Designing a minibinder for a bacterial PilZ domain-containing protein

Target sequence: MPKPKRIPPYPNSIGKSGSLTTIDGDYGFTIADKIVRPQTGMPEKLLCLQRIEFEDGKKELRLAYFIIGKKPKRRGKWVWGQYCTFIPPKDFKALVLEAQKRRWI

Starting binder sequence: DTTSDLRFLLEMMKQLAAEAKKDASESVEQQMNQLIQMMLQVLRRGKLSEKNVKLFDQMMDYFEKFEEAIQAARRAQ

All structures and binding effects here are computed estimates that only experiments could confirm.

Candidate 1. If we introduce I36→Y into the starting binder, we see far looser predicted binding. I36, in the binder's second helix, rests against target F92, and with tyrosine there the binder has no reliable placement. A bulky, polar-tipped ring may not fit this hydrophobic spot. The starting design remains the current lead.

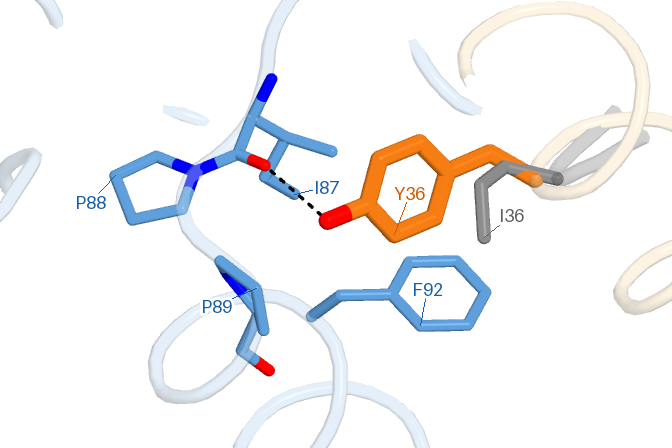
I36→Y near target I87, P89 and F92, with the old side chain gray, the new one orange and target residues blue. In every panel, a dashed line is a polar contact in that particular model; the description keeps to bonds found in a majority of the models.

Candidate 2. When I36→F is modeled, the complex is greatly destabilized. The isoleucine's contact with target F92 again gives way to an uncertain pose. Phenylalanine lacks tyrosine's hydroxyl, so the ring's size or shape is the likelier problem in both cases. The change is dropped.

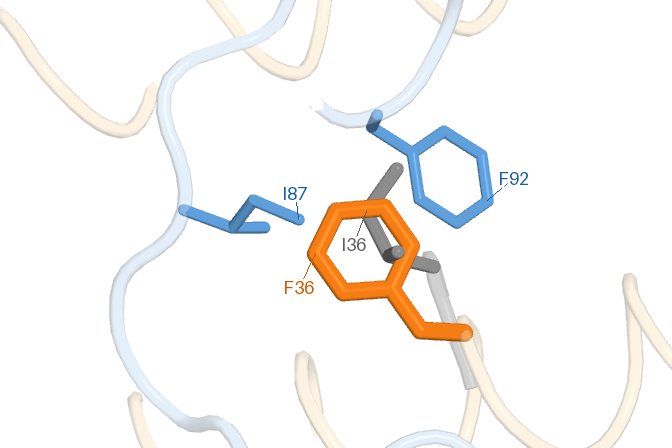
I36→F beside target I87 and F92.

Candidate 3. L40→Y + L48→F: predicted binding deteriorates sharply versus the current lead. Binder L40, in the second helix, nestles among the target's strand residues L49, L61 and L63, while binder L48, in the following loop, lies against target Q100. The variant cannot be docked with confidence. Crowding of the leucine patch is plausible, but either ring could be responsible, and neither is kept.

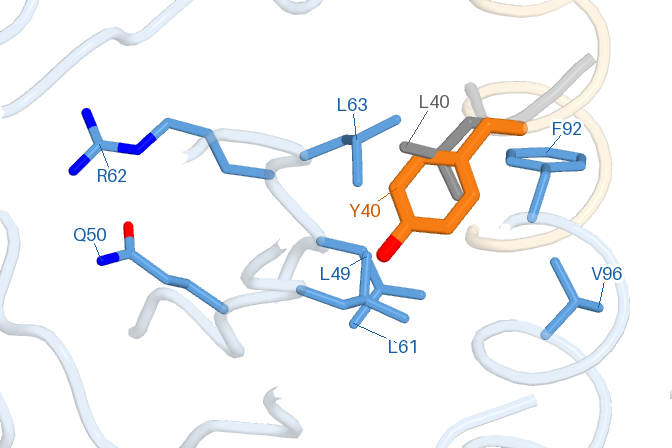
L40→Y overlaid on the earlier pose, near target L49, L61, L63 and F92.

Candidate 4. F63→L + E64→A probably impairs binding, according to the prediction. In the binder's third helix, F63 covers target I87, P89 and F92, and E64 also leans on P89. The shorter replacements leave the pose unresolved, perhaps because too little surface remains to cover the proline. Both are discarded.

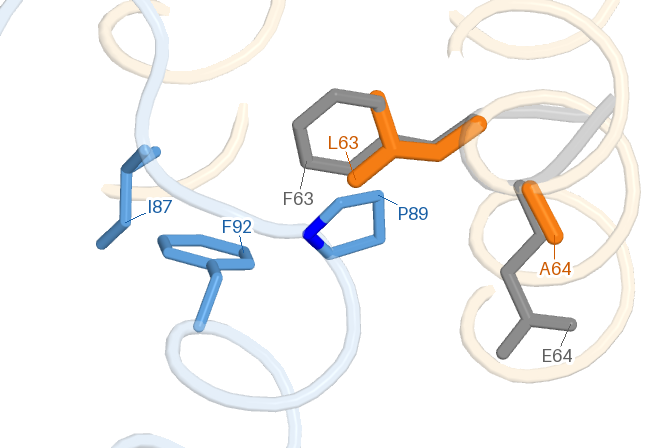
F63→L + E64→A overlaid on the earlier pose, with target I87, P89 and F92.

Candidate 5. For Q37→F + E64→D, computed binding to the target is much lower. Binder Q37, in the second helix, only grazes target L63, Y83 and C84, and binder E64 meets target P89. No dependable complex emerges. Aspartate has a shorter reach than glutamate and suits helices less well, but its effect cannot be separated from the new ring's. The current lead stands.

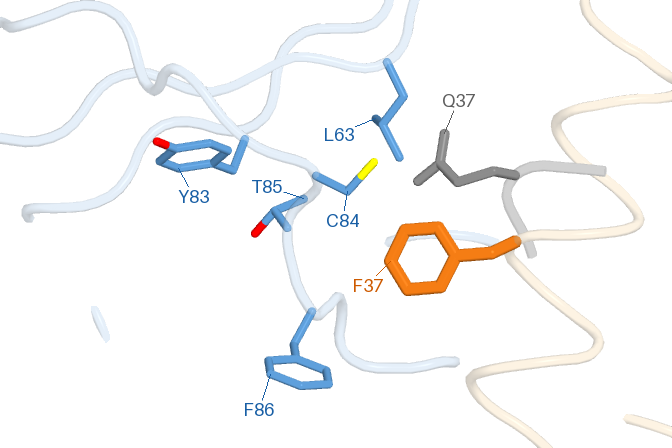
Q37→F with target L63, Y83, C84 and F86.

Candidate 6. If we introduce L43→K, we see far looser predicted binding. L43, late in the binder's second helix, just brushes target V96 and I105, yet lysine leaves the binder without a convincing pose. A charge beside these nonpolar residues may be costly even where direct contact is light. Leucine stays.

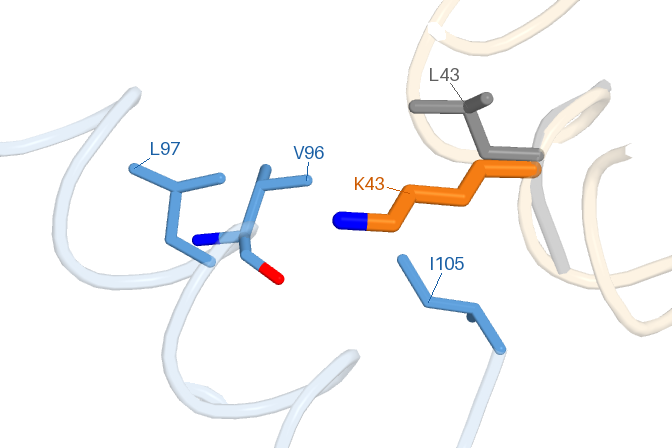
L43→K overlaid on the earlier pose, beside target V96, L97 and I105.

Candidate 7. When E67→H is modeled, the complex is stabilized. Both side chains contact target P89 from the binder's third helix, and binder N33 now gains a hydrogen bond to the backbone of target C84. A largely neutral ring may suit the proline's surface better than a carboxylate does. This becomes the current lead.

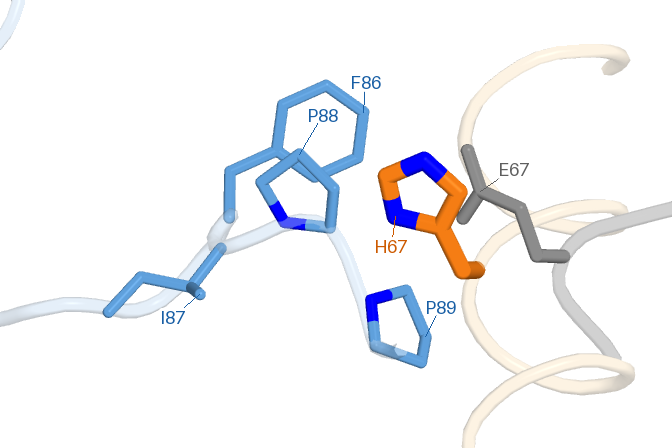
E67→H beside target F86, I87, P88 and P89.

Candidate 8. S4→D: predicted binding holds about steady versus the current lead. Neither residue makes lasting contact with the target from this site in the binder's first helix. Binder R44 loses its contact with target L61, for no evident reason. The change is not carried forward.

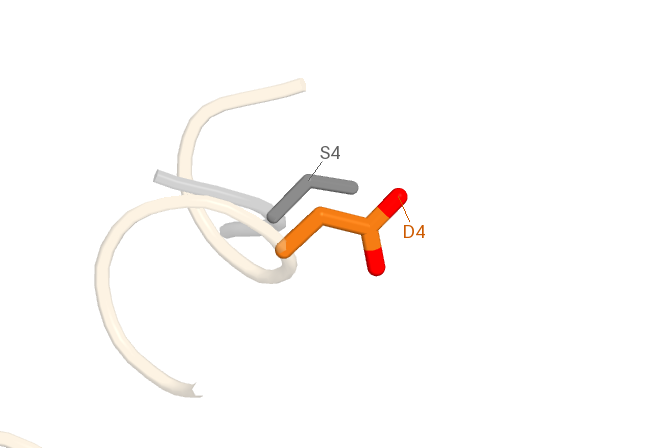
S4→D, with no target residue close enough to draw.

Candidate 9. Q37→F + Q71→L is expected to make little difference to binding. Binder Q37 had skimmed target L61, R62 and L63, whereas F37 rests on target Y83. In the third helix, L71 reaches target F86, which Q71 did not steadily touch. These gains may be offset by losses: binder N33 gives up its bond to target C84, and binder L48 leaves target I105. F37 is thus tolerable here, which casts suspicion on D64 in candidate 5, though the backgrounds differ. Neither change is kept.

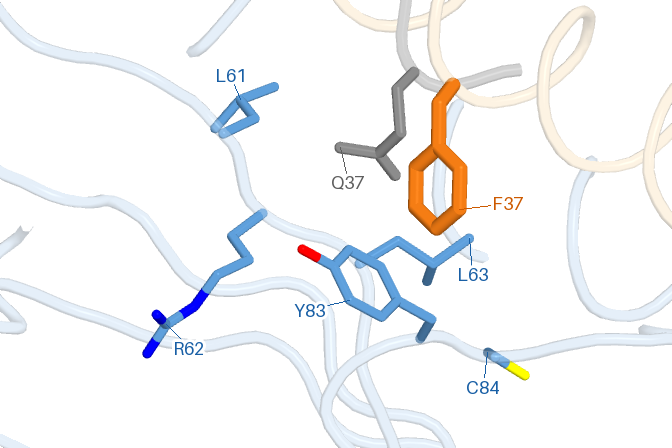
Q37→F among target L61, R62, L63, Y83 and C84.

Candidate 10. For Q41→N + R44→I, computed binding to the target is higher. In the binder's second helix, N41 lies against target E60 instead of making Q41's hydrogen bond to the L61 backbone. I44 gives up the arginine's bond to the backbone of target K59, but keeps contact with K59, E60 and L61 and adds I105. Binder Q37 takes over bonding to the L61 backbone, while binder L40 gains contact with target L61 and binder N33 with target C84. The helix seems to seat better, though neither change can be credited alone. Both enter the current lead.

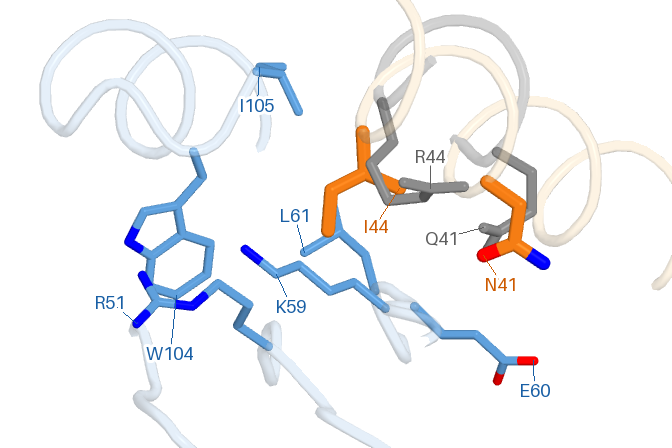
Q41→N + R44→I near target K59, E60, L61 and I105.

Candidate 11. If we introduce V53→I, we see roughly steady predicted binding. Either side chain, in the binder's third helix, makes only glancing contact with target Q100, so the extra carbon apparently finds nothing to fill. Valine is retained.

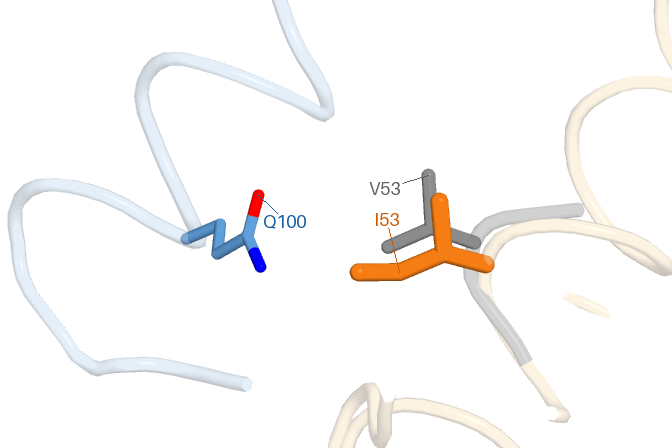
V53→I near target Q100.

Candidate 12. When I36→L is modeled, the complex is stabilized. Isoleucine touched target C84 and F92; leucine keeps only F92, and binder N33 also loses its packing against C84. In return, binder Q37 and N41 hydrogen-bond to the backbones of target L63 and L61, respectively, and binder F63 gains contact with target I87. Leucine branches farther from the backbone, which may let the helix settle along the target strand without the bulk of the rings tried earlier. This is the new current lead.

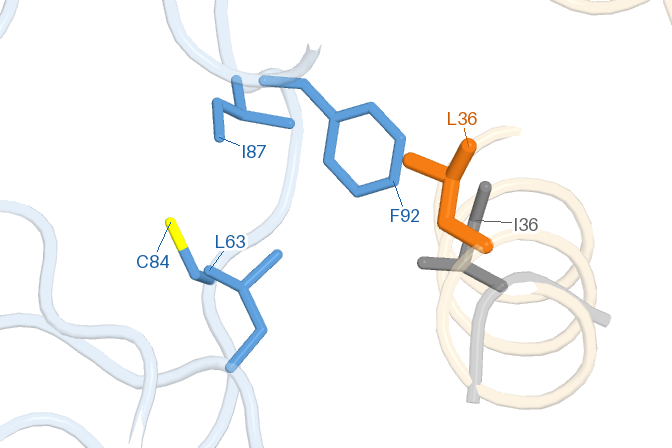
I36→L among target L63, C84, I87 and F92.

Candidate 13. F56→T + M60→Q: predicted binding deteriorates sharply versus the current lead. From the binder's third helix, F56 lies on target K93 and V96, and M60 on target P89, F92 and K93. With polar replacements, no trustworthy pose is found. The pair probably strips hydrophobic cover from the target's helix, including the lysine's aliphatic stem. Both changes are set aside.

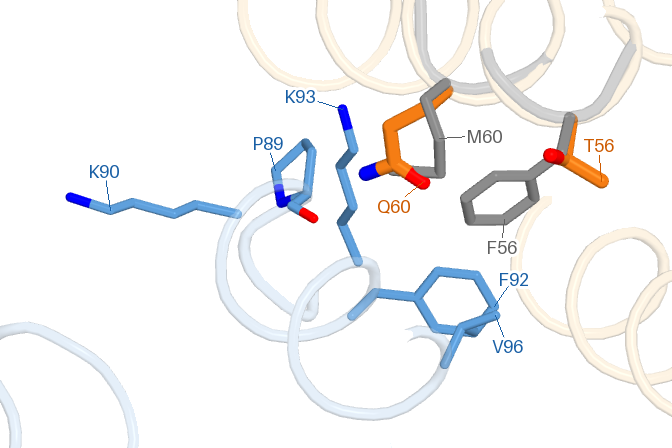
F56→T + M60→Q overlaid on the earlier pose, facing target P89, F92, K93 and V96.

Candidate 14. M60→Y + R74→M probably makes little difference to modeled binding. Y60 keeps the methionine's contacts with target P89 and K93 but not F92. Farther along the binder's third helix, M74 meets target F86 as arginine did, and elsewhere binder I44 loses target I105. Both sites seem to accept other large side chains, at least together. The current lead is unchanged.

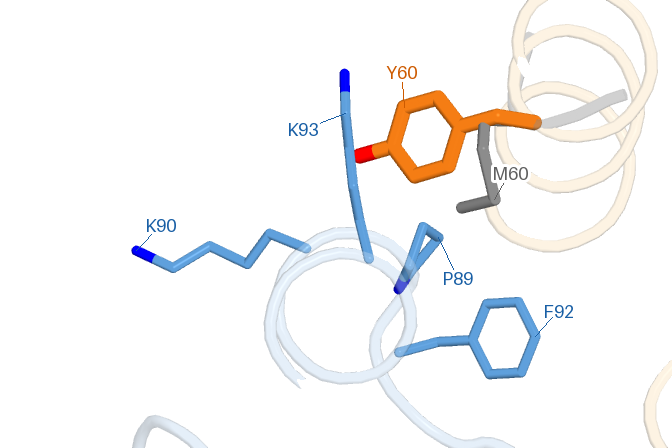
M60→Y beside target P89, F92 and K93.

Candidate 15. For L36→I + Q71→R, computed binding to the target is lower. I36 regains target C84 alongside F92, while R71 loses the contact that Q71 now makes with target F86. Binder F63 picks up target C84 and binder F66 target T85, but the backbone bonds and I87 contact gained in candidate 12 disappear. That reversal supports leucine at position 36, although R71 may share the cost. Neither change is adopted.

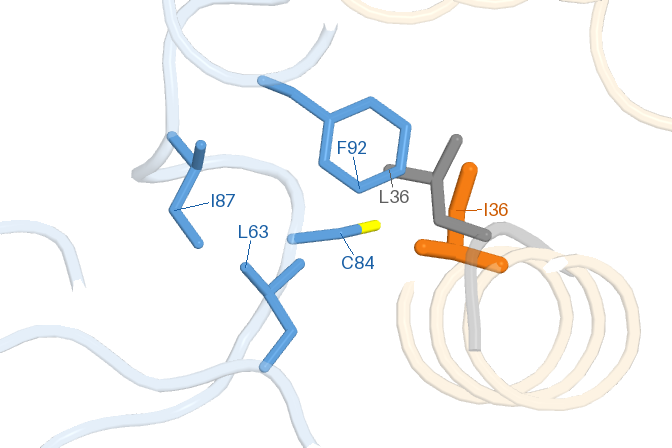
L36→I among target L63, C84, I87 and F92.

Candidate 16. If we introduce L40→V + I44→R, we see tighter predicted binding. Binder V40 touches the same target residues as leucine: L49, L61 and F92. The restored R44 bonds to the backbone of target K59 again and still lies along K59, E60 and L61, though it does not reach I105. Binder N41 loses contact with target E60. A smaller residue at 40 may ease the fit while arginine anchors the helix end, but their contributions are not separable. Both are kept.

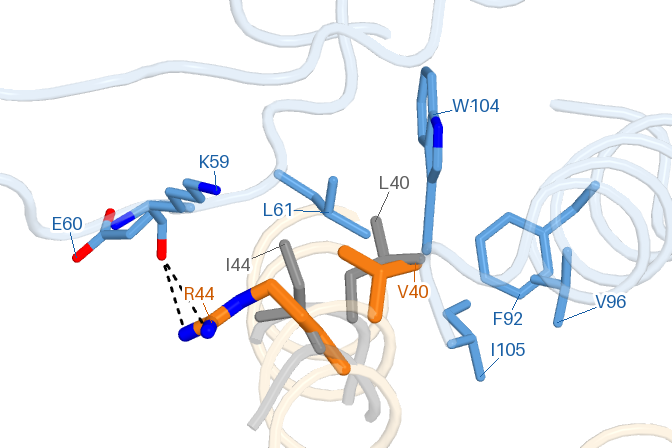
L40→V + I44→R near target K59, E60, L61, F92 and I105.

Candidate 16 is the best design overall, with far better predicted binding than the start. Its net changes are I36→L + L40→V + Q41→N + E67→H.

Final binder sequence: DTTSDLRFLLEMMKQLAAEAKKDASESVEQQMNQLLQMMVNVLRRGKLSEKNVKLFDQMMDYFEKFHEAIQAARRAQ

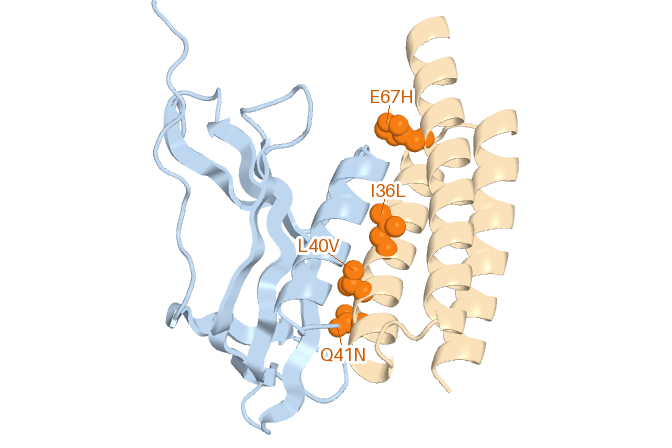
The final complex, with the target pale blue, the binder pale orange and side chains that differ from the start as orange spheres.

The predictions favor a binder whose second and third helices share a hydrophobic surface centered on target F92. On the second helix, they favor aliphatic residues: L36 against target L63 and F92, V40 against L49, L61 and F92, and L43 against I105. Binder M39 adds further cover for F92. Beside these, polar side chains engage the target's backbone, with binder N33 bonding to C84, Q37 to L63, N41 to L61 and R44 to K59.

On the third helix, they favor large, mostly nonpolar side chains at binder positions 56, 60 and 63, covering target I87, P89, F92, K93 and V96. Histidine is preferred to glutamate at 67, beside target P89 and F86, and binder I70, Q71 and R74 also line F86.

They disfavor aromatic rings at binder position 36 and lysine at 43. With less certainty, since these changes came in pairs, they also disfavor rings at 40 and 48, polar residues at 56 and 60, and shorter side chains at 63 and 64. The changes tried at the peripheral positions 4 and 53 offer no predicted gain.